Tuning a nanobody against a TipAS domain

The target is a protein from Pseudonocardiaceae that contains a TipAS antibiotic-recognition domain, and the sequence here may be just one domain of it. The binding site is mostly helical, with an aromatic surface, a few basic residues and some adjoining loops.

Target sequence: MQPDTPSSIHRLDPDEAVQDATALVGHLDPDSTERLDGSQHPTPARLGHDWNRISATIADFCAARVPVDDARVQEVIHDHYRWICHFWTPDRDSYVRLANLYVNQPKFRKRIERKKPAGTATYLKDAMLAYASTHLH

Starting nanobody: EVQLVESGGGLVQAGGSLRLSCVASGISSFEFLSAWYRQPPGNERDWVATIFLVRTRYADSVKGRFTVSRDNAKNTLYLQMNSLEPEDTATYYCWDFANDIWGQGTLVTVSS

This is the structural model for those sequences.
Amino acid sequence: MQPDTPSSIHRLDPDEAVQDATALVGHLDPDSTERLDGSQHPTPARLGHDWNRISATIADFCAARVPVDDARVQEVIHDHYRWICHFWTPDRDSYVRLANLYVNQPKFRKRIERKKPAGTATYLKDAMLAYASTHLH
Amino acid sequence: EVQLVESGGGLVQAGGSLRLSCVASGISSFEFLSAWYRQPPGNERDWVATIFLVRTRYADSVKGRFTVSRDNAKNTLYLQMNSLEPEDTATYYCWDFANDIWGQGTLVTVSS
């Protein structure tokens, strides 16, 4: 559950989130080539399939009101983290900025919430914030 | 309805350069994830380059020679191809993740 009083780590105001999303886009180093489990080049079908499974599972947890820090939710967020690792390896701050981008950019929100409950994008963001706080530096 | 149209292909000598463009009509989200693929004659479609936000990834066969980029104001994805080789001969396709659509392709022929 997201705390009412922010711990100050990785919590952003809406205006700061827009600025941070712009900074994220502008500060990504095109020469950075960190690799985790993503050395193979995924097909569009694989990227789409994995994204759809992850987002649908998160939507189910959201509808069931499962706390975002539940181990089952966090396992799916780890799948999301690895999906992102096809493109770059986020640190804590950049993963938090990506989470905020999902809520603040209509095209990303629309993709996440297609045929899913209202609030699914915010739930995904909050689960990502919990993941970043616990697993990333 | 969103459509992608590739252009900029043509015949070029080995060692030459071409710049491909992929223009999205209507509403597009190249801003998230998009890619270039290519289909050599008689072969399956191969991955060439991906751009995620501003992060780029390249197939080993094109790394250092090709550069993918995006102009959000023009709703256009680009592929700059330098030091072209005969093995780069293919029809080049752009792909947009958000809409899960492909362009119709543009032919690049590299002569030796």
């Amino acid at each position: 559950m997201q705390p009412d009083t922010p711990s100050s780590i990785h919590r952003l105001d809406p205006d700061e989130a827009v600025q941070d999303a712009t900074a994220l886009v502008g500060h990504l180093d095109p020469d950075s080539t960190e690799r985790l489990d993503g050395s193979q080049h995924p097909t569009p079908a694989r990227l789409g399939h994995d994204w759809n499974r992850i987002s649908a599972t998160i939507a189910d947890f959201c509808a069931a009101r499962v706390p975002v820090d539940d181990a089952r939710v966090q396992e799916v967020i780890h799948d999301h983290y690895r999906w992102i690792c096809h493109f770059w390896t986020p640190d804590r701050d950049s993963y938090v900025r990506l989470a905020n981008l999902y809520v603040n950019q209509p095209k990303f929100r629309k993709r996440i919430e297609r045929k899913k409950p209202a609030g699914t994008a915010t739930y995904l963001k909050d689960a990502m914030l919990a993941y970043a706080s616990t697993h990333l530096h | 309805e969103v459509q992608l149209v590739e252009s900029g292909g043509g015949l070029v000598q080995a060692g030459g350069s071409l710049r491909l463009s992929c223009v999205a009509s209507g509403i597009s989200s190249f801003e998230f994830l998009s890619a270039w693929y290519r289909q050599p004659p008689g072969n399956e479609r191969d991955w060439v380059a991906t751009i995620f936000l501003v992060r780029t990834r390249y197939a080993d066969s094109v790394k250092g020679r090709f550069t993918v980029s995006r102009d959000n104001a023009k709703n256009t994805l680009y592929l700059q191809m330098n030091s072209l080789e005969p093995e780069d001969t293919a029809t080049y396709y752009c792909w947009d993740f958000a809409n899960d659509i492909w362009g119709q392709g543009t032919l690049v022929t590299v002569s030796s």

Numbering is sequential along each chain, not by an antibody scheme. All structures and outcomes here are computed, so they are plausible estimates rather than measurements. Each step modifies the baseline, the best design so far, and is compared with it.

1. What does R57A/F97Y do? Binder R57, in CDR2, hydrogen-bonds to the backbone of target H86 and F87, while F97, in CDR3, rests on target W51, W83 and R111. Result: The variant is far inferior by the score, with no reliable pose. Lost hydrogen bonds or a hydroxyl in a greasy site could be responsible.

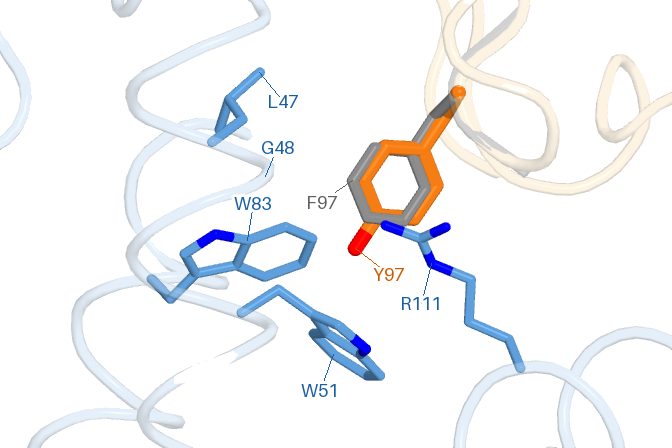
F97Y overlaid on the baseline pose near target W51, W83 and R111, with the old side chain gray, the new one orange and target residues blue. The close-ups each come from a single predicted structure, whose polar contacts are dashed; the text follows the consensus of the predictions, so the two can differ.

2. How does L53Y/W95Y fare? Binder L53, in CDR2, lies against target L101 and F108, and W95, in CDR3, against target P44 and L47. Result: The pair is predicted to destabilize the complex greatly, leaving its arrangement uncertain. Tyrosine may be too bulky at 53 or cover too little at 95.

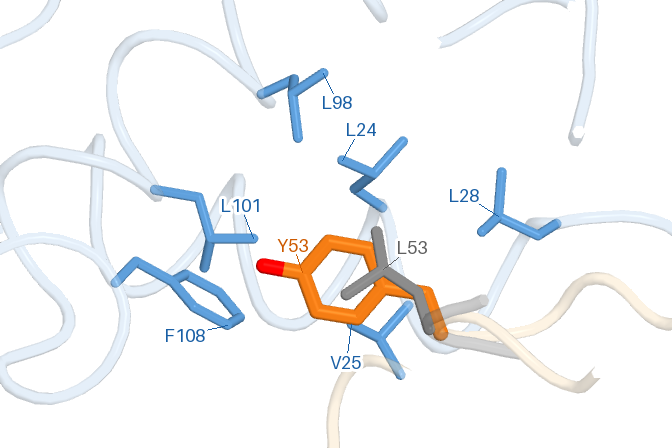
L53Y overlaid on the baseline pose near target L98, L101 and F108.

3. What about S29L/L33N in CDR1? Binder S29 has no consistent partner, whereas L33 touches target W83 and F87. Result: Affinity is expected to fall sharply, and no dependable pose emerges. A polar amide is probably a poor substitute for leucine against two aromatic rings.

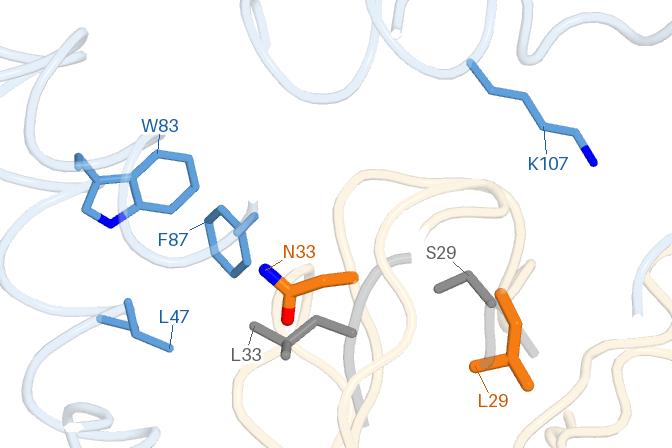
L33N and S29L, with target L47, W83, F87 and K107.

4. What follows from S28P/T56D? Binder S28, in CDR1, only grazes target K107, and T56, in CDR2, makes no lasting contact. Result: By the score, this design is much inferior, and its placement is unresolved. The contacts do not explain why, though proline might distort the loop.

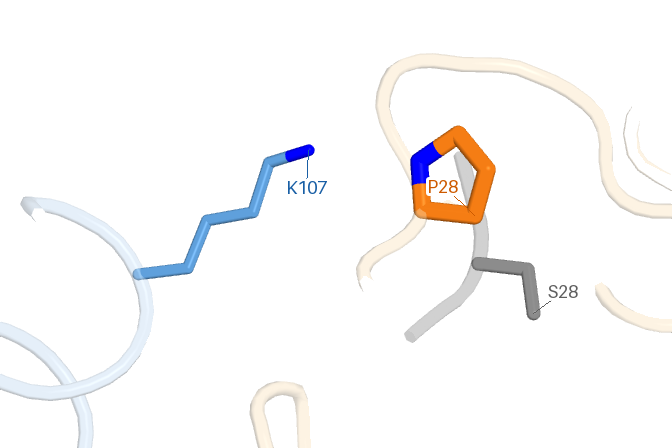
S28P beside target K107.

5. What is the effect of F30L/A98D? Binder F30, in CDR1, has no regular target contact, and A98, in CDR3, hydrogen-bonds through its backbone to target R111. Result: The pair is expected to enhance affinity and becomes the baseline. D98 forms a salt bridge with R111, while L30 stays unengaged. Binder F52 also gains target W83, and binder R55 loses a hydrogen bond to target S32. Charge pairing is the likeliest benefit, though the changes are not tested separately.

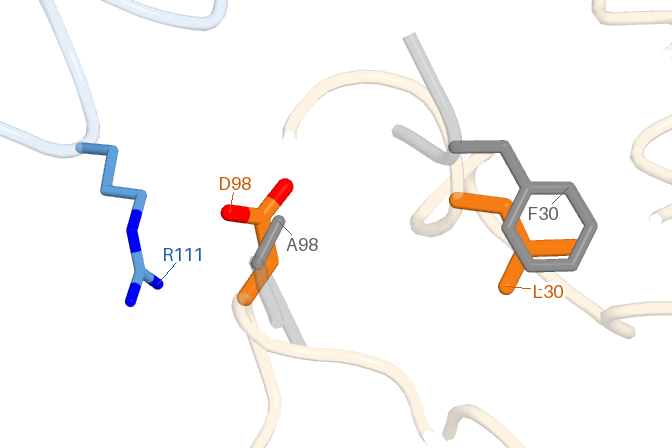
A98D and F30L, with target R111.

6. Where does Y58V/F97D lead? Binder Y58, in CDR2, has no settled partner, while F97 now covers target L47, W51 and W83. Result: The changes are predicted to destabilize the complex. V58 remains unengaged, but D97 forms a salt bridge to target R111, and binder D98 adds one to target R114. These apparently cannot make up for the lost aromatic packing.

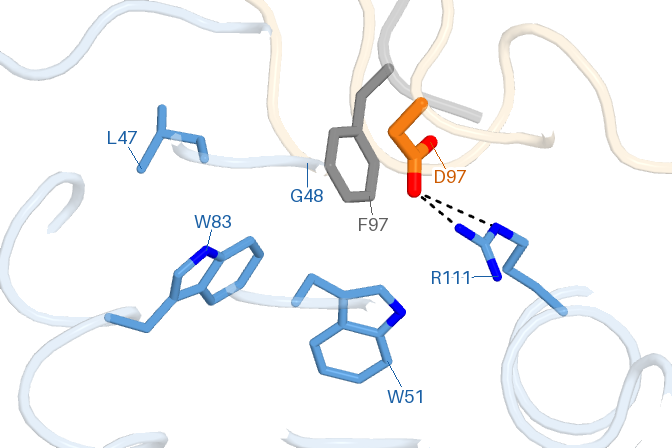
F97D among target L47, W51, W83 and R111.

7. How does F32N/L33V compare? In the binder's CDR1, F32 nestles against target W51, Y102 and F108, and L33 against target W83 and F87. Result: It is inferior by the score. N32 keeps only F108 and V33 only F87, suggesting that smaller side chains underfill this hydrophobic surface.

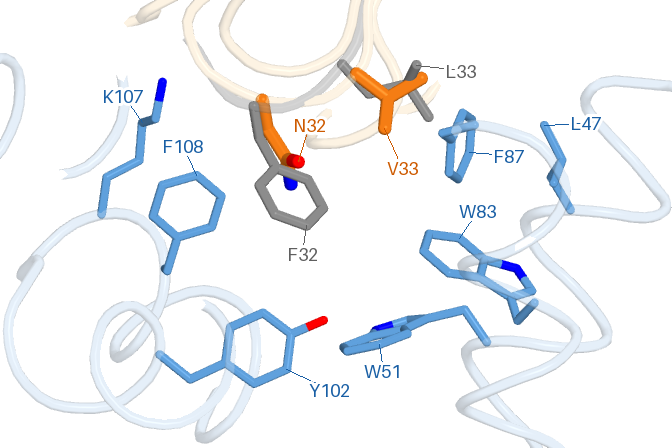
F32N and L33V facing target W51, W83, F87, Y102 and F108.

8. What happens with L33Q/Y58R? Binder L33 sits on target W83 and F87, and Y58 has no persistent contact. Result: A large reduction in affinity is expected, and the binder finds no trustworthy position. As in step 3, polarity at 33 is a plausible cause.

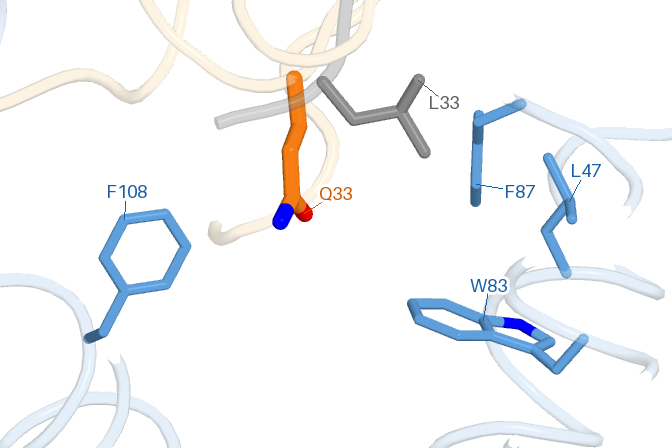
L33Q near target L47, W83 and F87.

9. What does E31Y/R57F bring? Binder E31, in CDR1, makes a salt bridge with target K107, and R57 currently leans on target T33 and L36. Result: The complex is predicted to be strongly destabilized. Y31 touches target K107 and F108 and hydrogen-bonds to the K107 backbone, while F57 meets target L36 and F87. The lost salt bridge may outweigh these gains, and binder F52 also slips off target I84.

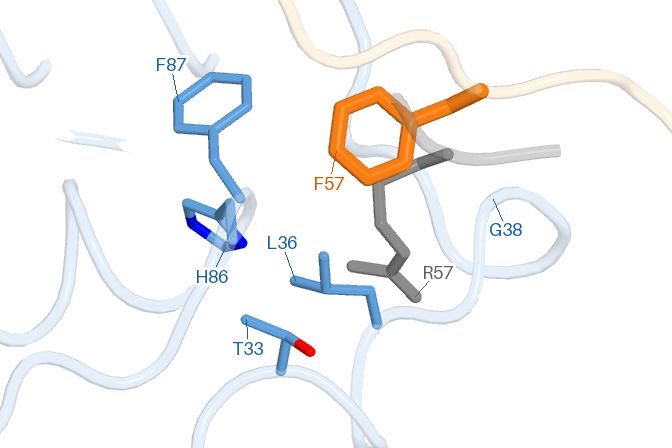
R57F with target T33, L36, H86 and F87.

10. And E31R/T50S? Binder E31 pairs with target K107, while T50, in CDR2, hydrogen-bonds to target H41 and presses against H41 and F87. Result: These changes are expected to reduce affinity. R31 still touches K107, now with a like charge, and S50 keeps the hydrogen bond but loses the packing. Both charge repulsion and the missing methyl group could matter.

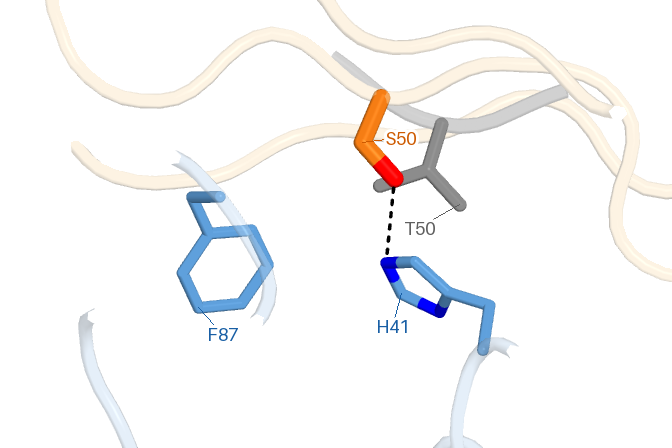
T50S beside target H41 and F87.

11. What comes of F32M/L33R? Binder F32 contacts target W51, Y102 and F108, and L33 contacts target W83 and F87. Result: The design is far inferior by the score and lacks a credible pose. Burying a charge at 33 is probably costly, and methionine may not replace the ring at 32.

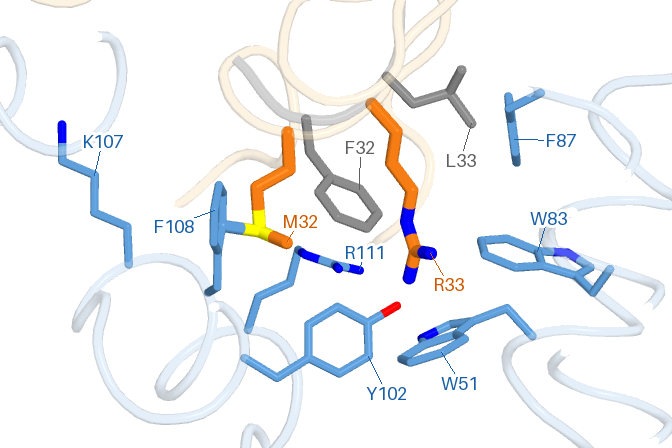
F32M and L33R among target W51, W83, F87, Y102 and F108.

12. How does E31D/R55Q perform? Binder E31 pairs with target K107. Binder R55, in CDR2, touches target L28, P30 and W88 and hydrogen-bonds to the backbone of target D29. Result: This pair is predicted to stabilize the complex and is carried forward. D31 forms salt bridges with both K107 and R111, while Q55 retains L28 and W88. The shorter acid may sit better between the basic residues, though Q55 could contribute too.

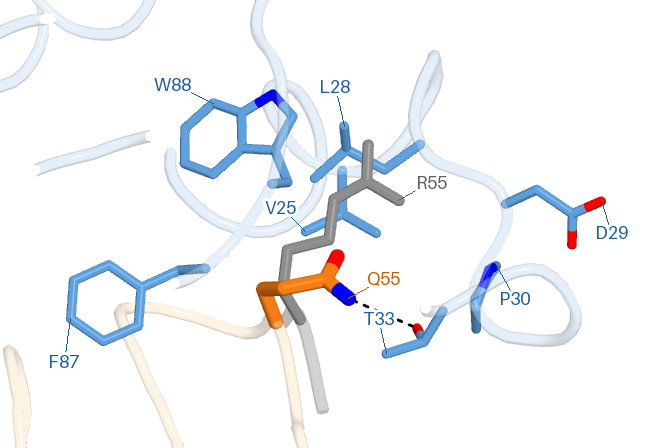
R55Q near target L28, D29, P30 and W88.

13. What if Q55R/D98A restores two starting residues? Binder Q55 rests on target L28 and W88, and D98 has its salt bridge to target R111. Result: Expected affinity drops steeply. R55 touches target L28 and P30 but not W88, A98 cannot pair charges, and binder F32 loses target W51. This supports D98, Q55 or both, without separating them.

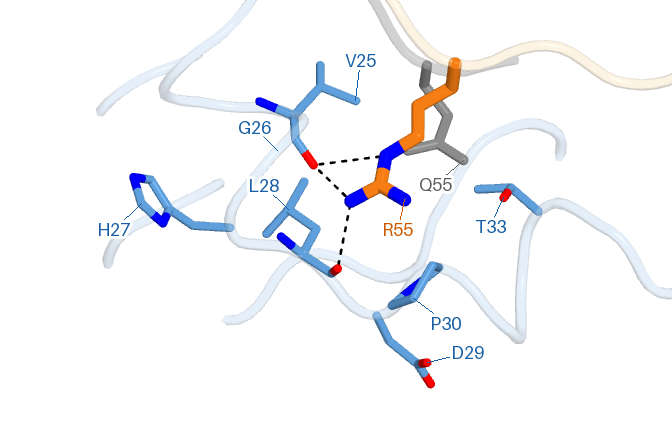
Q55R with target L28, D29 and P30.

14. What do two added hydroxyls, F52Y/F97Y, do? Binder F52, in CDR2, fits against target W83, I84, F87 and W88, and F97 against target L47, G48, W51 and W83. Result: They are predicted to destabilize the complex severely. Y52 keeps its neighbors and hydrogen-bonds to target Y102. Y97 hydrogen-bonds to target W51 and N52 but leaves L47 and W83, and binder L53, W95 and D98 also lose packing. The new bonds seem to come at the expense of fit.

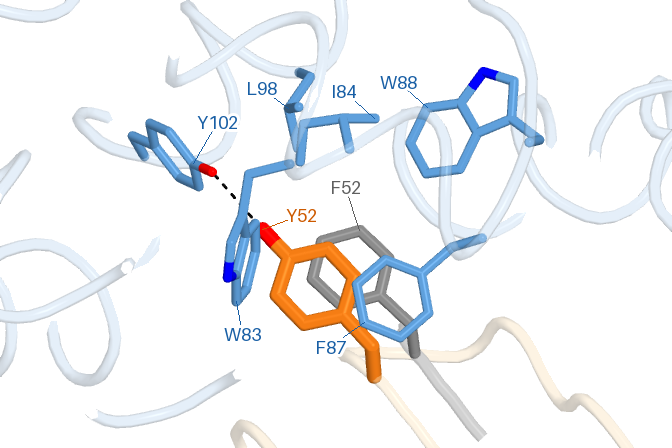
F52Y among target W83, I84, F87, W88 and Y102.

15. How does T50Y/A59W turn out? Binder T50 engages target H41 and F87, while A59, in CDR2, has no regular partner. Result: The score marks it as much inferior. Y50 additionally reaches target P44 and L47, and W59 meets target G38, but the pose moves. Binder L33 loses target W83 and binder W95 loses target L47, so the extra bulk may pry the central contacts apart.

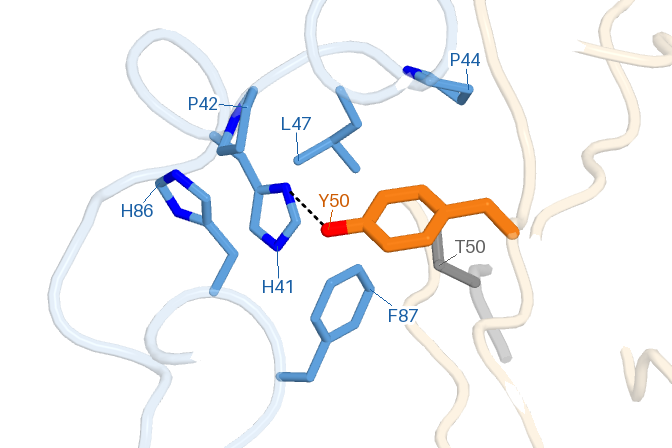
T50Y near target H41, P44, L47 and F87.

16. What about D31N/F32R? Binder D31 pairs with target K107 and R111, and F32 lies against target W51, Y102, F108 and R111. Result: Affinity is expected to be greatly reduced, with no convincing pose. Removing an acid and adding a base probably both suit this aromatic, positively charged patch poorly.

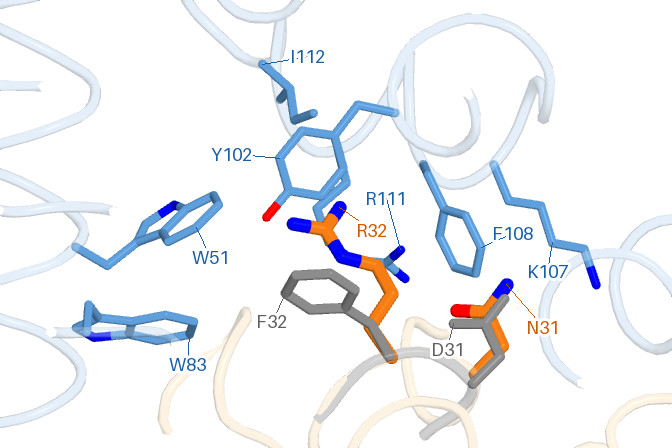
F32R and D31N overlaid on the baseline pose near target W51, K107, F108 and R111.

17. What is the outcome of F52A/W95I? Binder F52 contacts target W83, I84, F87 and W88, while W95 covers target P44 and L47. Result: Heavy destabilization is predicted, and the pose becomes uncertain. Removing both rings likely strips away too much hydrophobic contact.

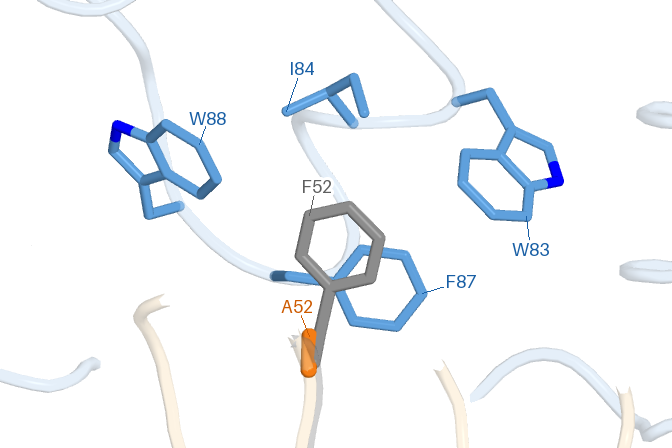
F52A overlaid on the baseline pose near target W83, I84, F87 and W88.

18. What does Q55H/N99H do? Binder Q55 touches target L28 and W88, and N99, in CDR3, has no consistent contact. Result: The variant is superior by the score and becomes the baseline. The pose shifts, with H55 keeping only W88 and H99 still unengaged. Histidine's ring may suit the tryptophan, but the contacts do not clearly explain the gain.

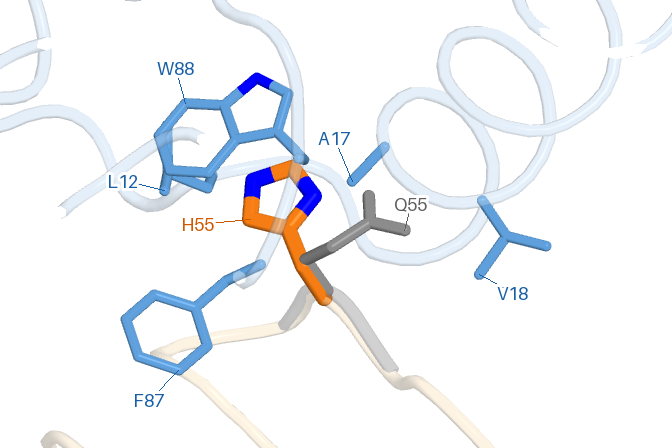
Q55H near target F87 and W88, with the old binder overlaid on the new pose.

The best design overall carries F30L/E31D/R55H/A98D/N99H. It is far superior to the start by the score, and its interface is predicted with confidence.

Final nanobody: EVQLVESGGGLVQAGGSLRLSCVASGISSLDFLSAWYRQPPGNERDWVATIFLVHTRYADSVKGRFTVSRDNAKNTLYLQMNSLEPEDTATYYCWDFDHDIWGQGTLVTVSS

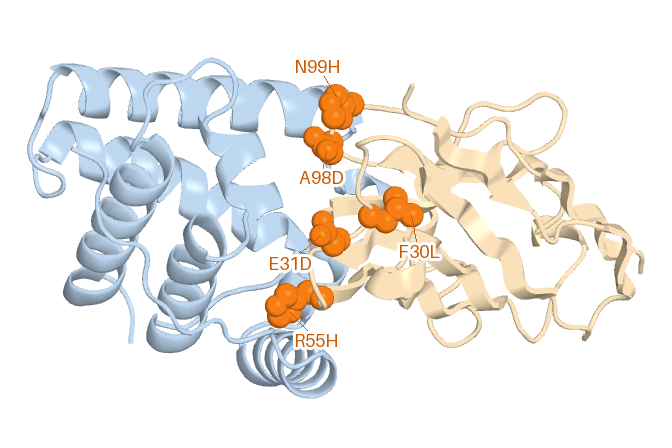
The final complex, with the target pale blue, the binder pale orange and side chains that differ from the start as orange spheres.

What does this target want? The predictions favor a closely fitted hydrophobic core: binder F32 and F97 around target W51, L33 and F52 on target W83 and F87, L53 on target L101 and F108, and W95 on target P44 and L47. Binder framework residues Y37, W47 and W102 extend the interface over target H41 and P44.

At the rim, they favor acids near the target's basic residues. In the final model, binder D98 pairs with target R111 and R114, although D31 now contacts only target F108. They also favor a compact threonine at binder position 50 for target H41, histidine at 55 beside target W88, and arginine at 57 for the backbone of target F87.

The predictions argue against shrinking the core residues, making them polar or charged, crowding position 50, or giving up the acid at 31. Extra hydrogen bonds and salt bridges do not appear to repay lost core packing. Since every step changes two residues, these preferences are inferences from pairs.